# Substitutions in a minibinder against a Photobacterium ArsR/SmtB family transcription factor

The target is an ArsR/SmtB family transcription factor from Photobacterium.

Target sequence: MNTEQATTLFDSLSSGVRLDAWRLLVKAGFEGKVAGEMAREMDIAPNALSFHLKAMLHAGLVSVEQQGRFQRYRANIPVMMDLIAYLTENCCAGETDTECHPDKLSACCPDNRSKRN

Starting binder sequence: SMSIEEIEEAIEFIEALKKRLEKQKKFAERILKKNPDLSDKQKKQLKILIELIDSLQEFFEKEKKKLEKEKKKLSS

Structure prediction before any mutation:
Amino acid sequence: MNTEQATTLFDSLSSGVRLDAWRLLVKAGFEGKVAGEMAREMDIAPNALSFHLKAMLHAGLVSVEQQGRFQRYRANIPVMMDLIAYLTENCCAGETDTECHPDKLSACCPDNRSKRN
Amino acid sequence: SMSIEEIEEAIEFIEALKKRLEKQKKFAERILKKNPDLSDKQKKQLKILIELIDSLQEFFEKEKKKLEKEKKKLSS
Repeated sequence: MNTEQATTLFDSLSSGVRLDAWRLLVKAGFEGKVAGEMAREMDIAPNALSFHLKAMLHAGLVSVEQQGRFQRYRANIPVMMDLIAYLTENCCAGETDTECHPDKLSACCPDNRSKRN
Repeated sequence: SMSIEEIEEAIEFIEALKKRLEKQKKFAERILKKNPDLSDKQKKQLKILIELIDSLQEFFEKEKKKLEKEKKKLSS
């Protein structure tokens, strides 16, 4: 995972709707949820949710399985684990007690990994 | 189906992942606490990171509980 990929993924989750959808899919576990069920639980129009789910699918945050006329979505847990590791490891050079500057979160930064100095 | 040994190995793996996530969460919380002058964007990004970590902790706790139930069934 590189900085451009990580920034794209993280910015995608800065939407309140997309973050709520992510949390709902995580609560569903490996079974996931059908898009129609999600829309009802989130109290959002199905076509509005579909727009967000497709964006999350293209970003790689979720997967989709066609089940007849229904679409079942699942959270991509490995991608999220990689994102969190990238954001925290690069920002802090992988050290747990090293003070990480706040300015480096938005620019936690391709240059830290490619330049160890 | 998993053997008891495979279930125990999976539980240990999950516990290691949860410990790593907890350290990453504590780190993000520390940044928020020690840097009151963060921009609104930076604060939002850190809060979202913490929420994502919490969501994964809930996921792994549920998976661990499922494995513990399966182990108990195989042991009886």

All structures here are computer models, and every effect on binding is predicted from them rather than measured.

## 1. K44L

In the starting design, the first parent, K44 of helix 2 grazes target S14. With leucine there, the variant ranks about the same, and the parent is kept. L44 has no steady partner, and binder S55 loses target V26. The lysine apparently contributes little at this stage.

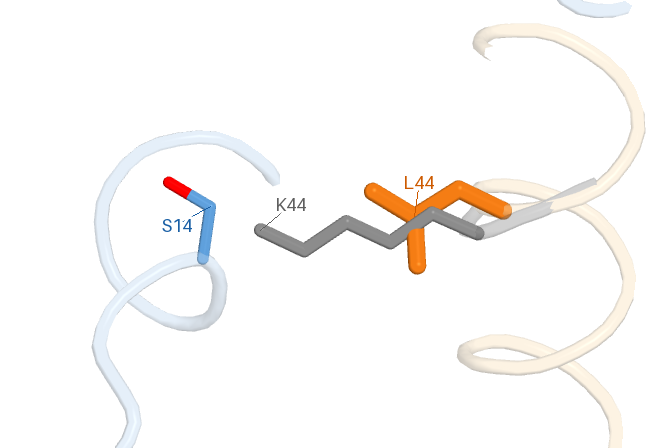
K44L beside target S14, with the old side chain gray, the new one orange and target residues blue. In every panel, a dashed line is a polar contact in that particular model; the text follows the consensus of the predictions, so the two can differ.

## 2. L49R

Arginine replaces L49, a helix 2 residue resting against target I84. Predicted affinity is essentially unchanged, so leucine stays. R49 meets target L87 and hydrogen-bonds to the C108 backbone, while helix 1 loses interactions with target I84, T88 and C100. The gains and losses may cancel.

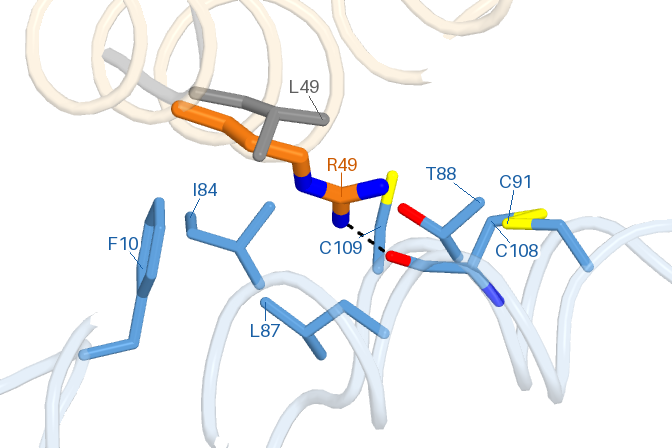
L49R among target F10, I84, L87 and C108.

## 3. L56R

L56 of helix 2, which lies against target I77, M80, M81 and I84, becomes arginine. The result is a large predicted loss. The variant cannot be placed reliably on the target, probably because this hydrophobic patch offers nothing to compensate a buried charge.

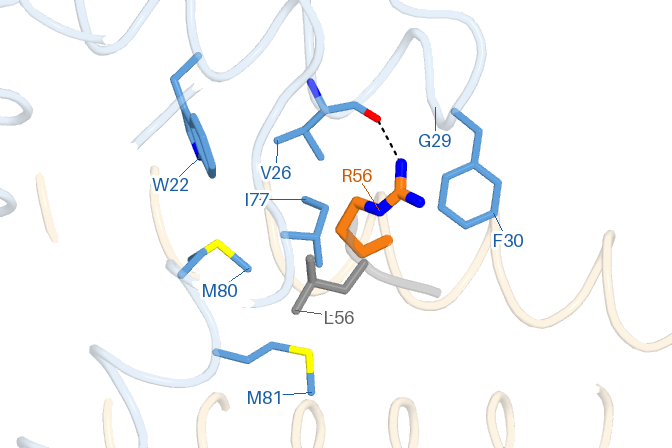
L56R near target W22, I77, M80 and M81.

## 4. K62H

Histidine takes the place of K62, which hydrogen-bonds from helix 2 to the backbone of target K27. The ranking hardly moves, and the parent stands. H62 only brushes target K27, A28 and G29, but binder E63 gains a hydrogen bond to the target F30 backbone, which may compensate.

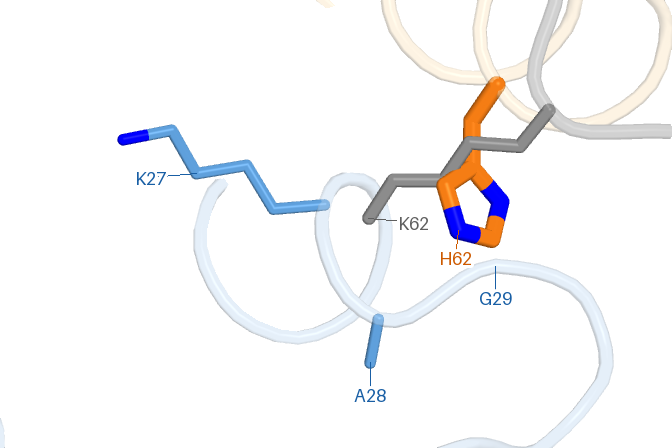
K62H beside target K27, A28 and G29.

## 5. L52P

This substitution puts proline at L52, where helix 2 meets target F10, L13, W22 and M80. The variant ranks far worse, and no dependable binding arrangement emerges. Proline lacks the backbone NH needed for helical hydrogen bonding and likely distorts the helix at the center of the interface.

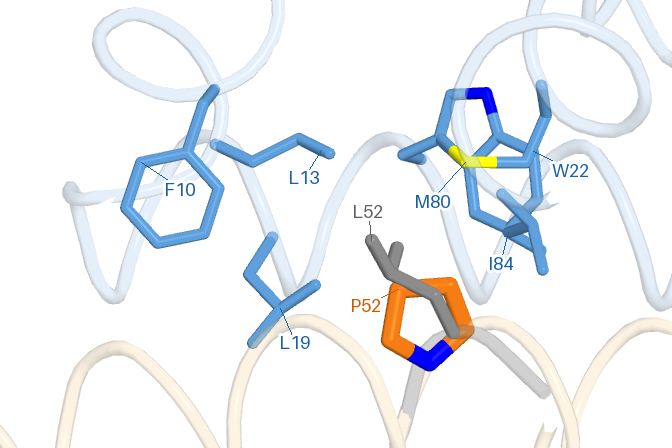
L52P among target F10, L13, W22 and M80.

## 6. E58P

Further along helix 2, E58, in marginal contact with target K27, also becomes proline. No appreciable change in affinity is expected, and the substitution is not kept. P58 has no steady partner, while binder S55 loses target V26 and binder L56 loses target M81 and I84. These contacts do not explain the tolerance.

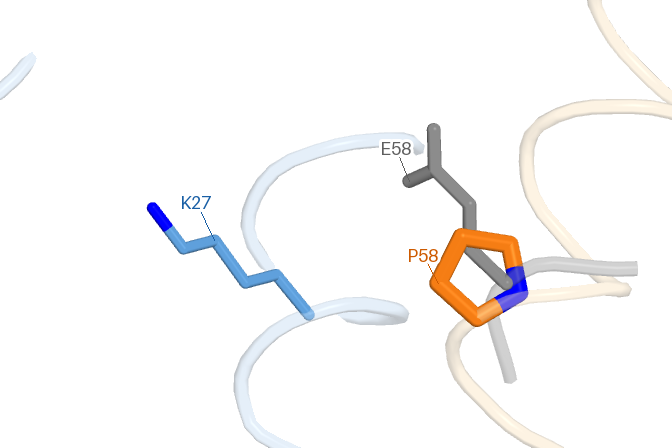
E58P beside target K27.

## 7. K62R

Binder K62, with its hydrogen bond to the target K27 backbone, now becomes arginine. This variant ranks better and becomes the parent. R62 lies along target K27 and hydrogen-bonds to the V26 backbone, and binder F27 gains target T88. Arginine's length and branched donor group may reach these backbone carbonyls more easily than lysine or histidine can.

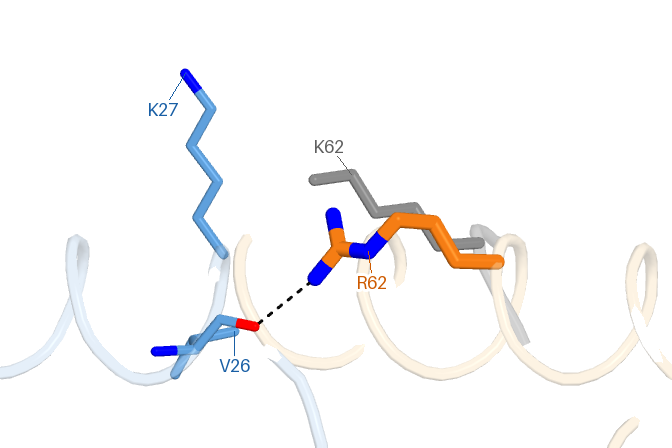
K62R beside target V26 and K27.

## 8. L46Q

Glutamine replaces L46 of helix 2, which has no persistent target contact in this parent. The substitution is expected to reduce affinity. Q46 skims target L105, binder S55 loses its hydrogen bond to target W22, and binder L56 loses target M81. The cost may be indirect, arising from a shift in how the helix sits.

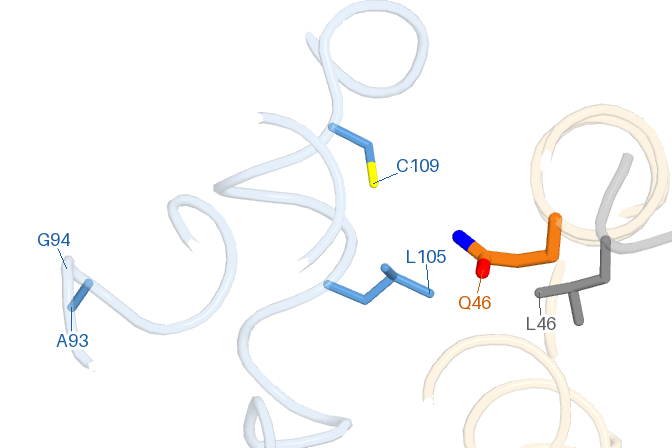
L46Q near target A93, G94, L105 and C109.

## 9. L49D

Binder L49, still against target I84, is changed to aspartate. A large predicted loss follows, and the binder's placement becomes uncertain. Arginine has a long aliphatic stem that can carry its charge away from a nonpolar surface, whereas aspartate probably holds its charge directly against it.

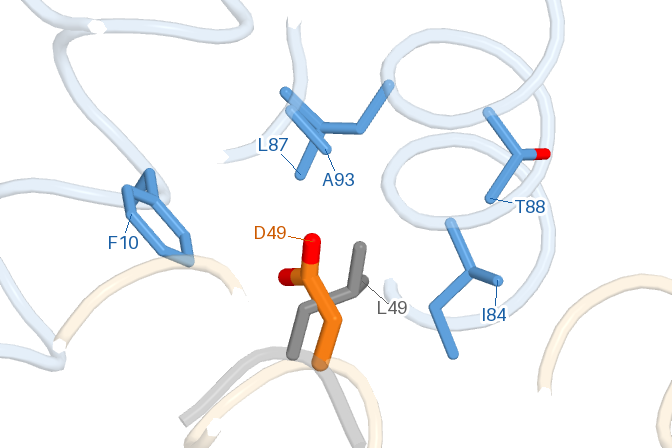
L49D laid onto the parent's pose, near target F10, I84, L87 and T88.

## 10. L52A

Binder L52, contacting target L13 and M80 in this parent, is shortened to alanine. The substitution brings a predicted gain and is carried forward. A52 sits against target W22 and M80. Binder I48 gains target L13 and binder K44 hydrogen-bonds to the target S14 backbone, although some contacts elsewhere lapse. Unlike proline, alanine favors a helix, and its small size may let helix 2 settle closer.

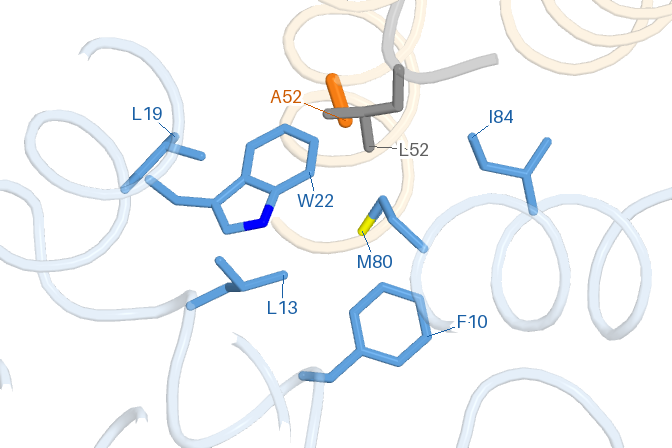
L52A among target F10, L13, W22 and M80.

## 11. I48L

One helical turn earlier, binder I48 touches target L13 and L19 and is exchanged for leucine. The variant ranks far worse, with no well-defined bound position. Since the two side chains match in size and hydrophobicity, the fit may depend on isoleucine's branching close to the backbone.

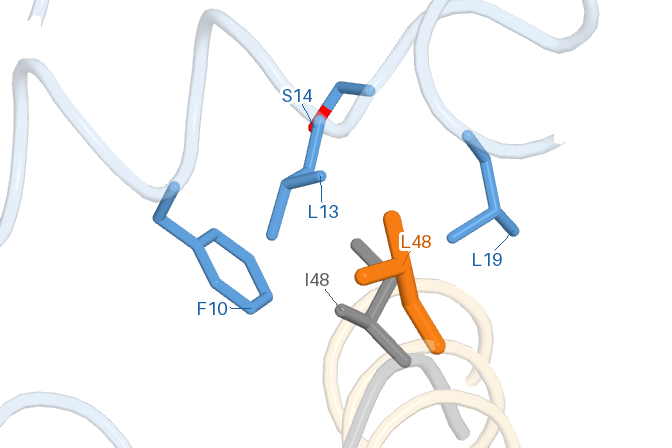
I48L among target F10, L13, S14 and L19.

## 12. K41L

Leucine replaces K41, which forms salt bridges from the start of helix 2 to target D11 and D111. The substitution is expected to enhance affinity and joins the parent. L41 keeps only a nonionic contact with target D111, and binder Q24 loses its hydrogen bond to target T88. The contacts do not account for the gain, although exposed salt bridges are often worth little in water.

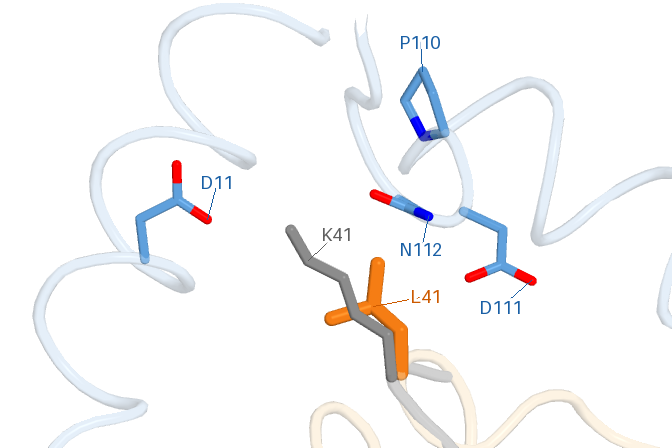
K41L near target D11, P110, D111 and N112.

## 13. S55D and E63V

Two helix 2 residues change together. S55, which hydrogen-bonds to target R23 and touches V26, becomes aspartate, and E63, which grazes target F30, becomes valine. The pair ranks far worse. D55 retains target V26 and forms a salt bridge with R23, while V63 rests on target F30. These seemingly favorable contacts leave the loss unexplained, and neither substitution can be blamed alone.

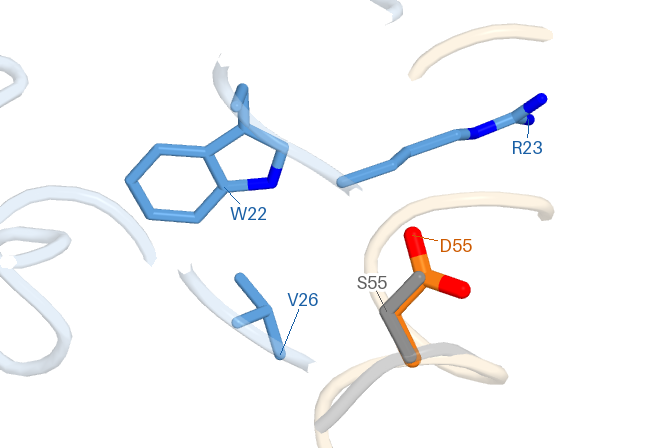
S55D beside target W22, R23 and V26.

## 14. R20H

On helix 1, histidine replaces R20, the salt-bridge partner of target E89. This is expected to reduce affinity sharply. H20 makes no lasting target contact, and binder Q24 trades its hydrogen bond to target E89 for one to T88. Shorter and mostly neutral, histidine probably cannot sustain the charge pairing.

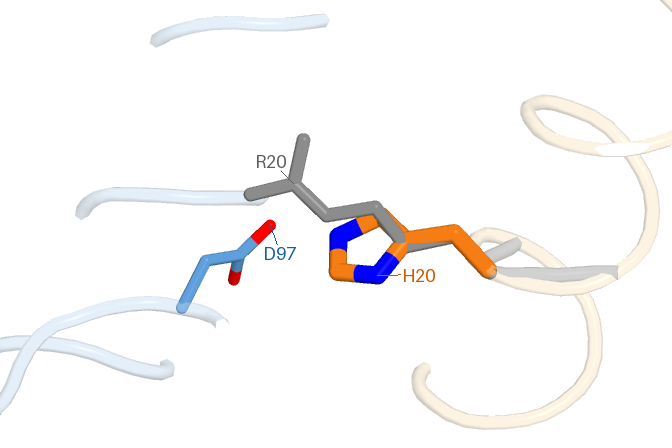
R20H with target D97, the parent binder laid onto the variant's pose.

## 15. R30M

R30, which links helix 1 to target D97 through a salt bridge, becomes methionine. The predicted loss is large. M30 finds no steady partner, and hydrogen bonds from binder Q24 and Q42 to target E89 and P102, respectively, disappear. A positive charge here likely helps hold this acidic stretch of the target.

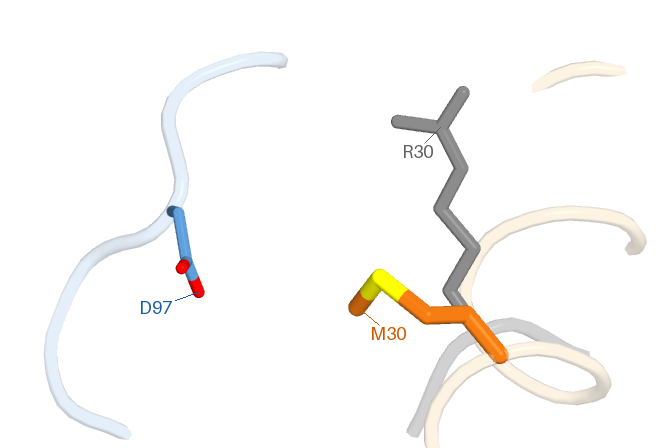
R30M beside target D97.

## 16. K44F

Phenylalanine replaces binder K44, which now touches target S14 and hydrogen-bonds to its backbone. The variant ranks far worse. F44 still meets S14 but cannot donate that bond, and binder R20 and Q24 lose their polar links to target E89. K44L may have been neutral because the lysine had not yet formed its hydrogen bond in that parent.

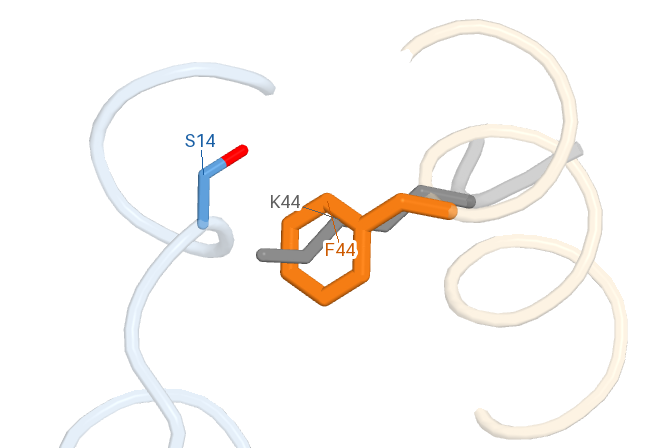
K44F beside target S14.

## 17. I31Q and L49V

I31 of helix 1, against target C100, becomes glutamine, while L49 of helix 2, against target F10, L83, I84 and L87, becomes valine. Together they give a predicted gain, and both are kept. Q31 hydrogen-bonds to the backbone of target D103 and L105. V49 retains target F10, I84 and L87, and binder L46 also reaches L87. The new polar anchor, the more compact hydrophobic residue or both could be responsible.

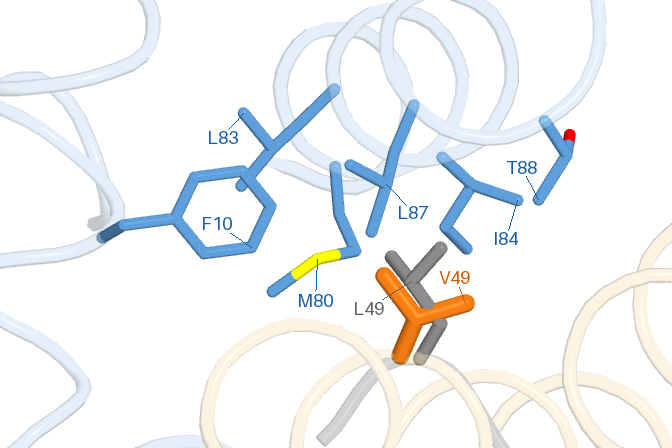
L49V among target F10, L83, I84 and L87.

## 18. Q24T

Threonine replaces Q24 of helix 1, which spans target I84, T88 and E89 and hydrogen-bonds to E89. The variant ranks worse than the parent. T24 reaches only target I84, and binder R20 loses its salt bridge with target E89. Threonine is probably too short to support this polar network.

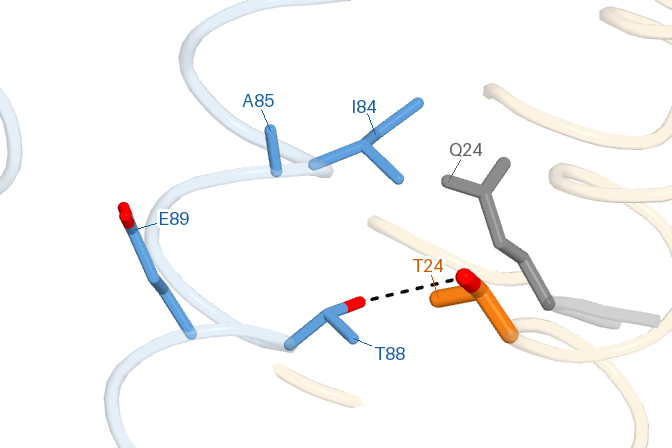
Q24T near target I84, A85, T88 and E89.

## The resulting design and what the predictions favor

The best design is variant 17, which carries I31Q, K41L, L49V, L52A and K62R. It ranks far better than the starting design, and its interface is modelled with confidence.

Final binder sequence: SMSIEEIEEAIEFIEALKKRLEKQKKFAERQLKKNPDLSDLQKKQLKIVIEAIDSLQEFFEREKKKLEKEKKKLSS

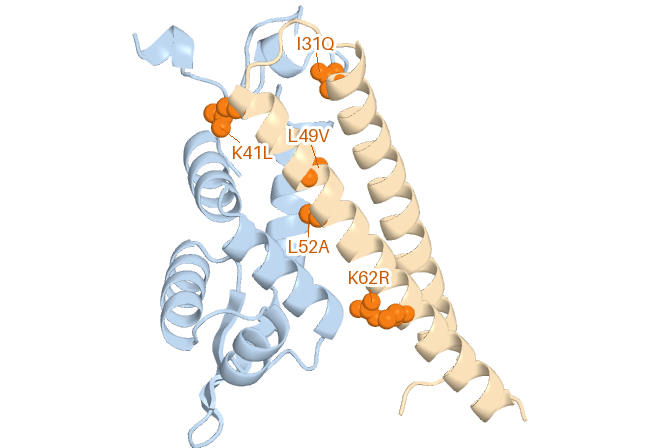
The final complex, with the target pale blue, the binder pale orange and the substituted side chains as orange spheres.

The predictions favor a helix 2 whose hydrophobic face closely fits the target surface around F10, L13, W22, I77, M80 and I84. On the binder, this means isoleucine at 48, a nonpolar residue such as valine at 49, a small helix former at 52 and leucine at 56. Binder F59, never varied, covers target V26, F30 and I77. Shape appears to matter more than bulk.

Around this core, the models favor long polar side chains. Binder R20 and Q24 engage target E89, and binder R30 pairs with a target aspartate, D103 in the final complex. Binder K44, R62 and Q31 hydrogen-bond to the target backbone, though Q31 is tested only alongside V49. Not every salt bridge is needed, since leucine outranks lysine at 41.

The predictions disfavor arginine at 56, aspartate at 49, proline at 52, leucine at 48, glutamine at 46 and the combination of S55D with E63V. They also argue against giving up established polar contacts at binder positions 20, 24, 30 and 44.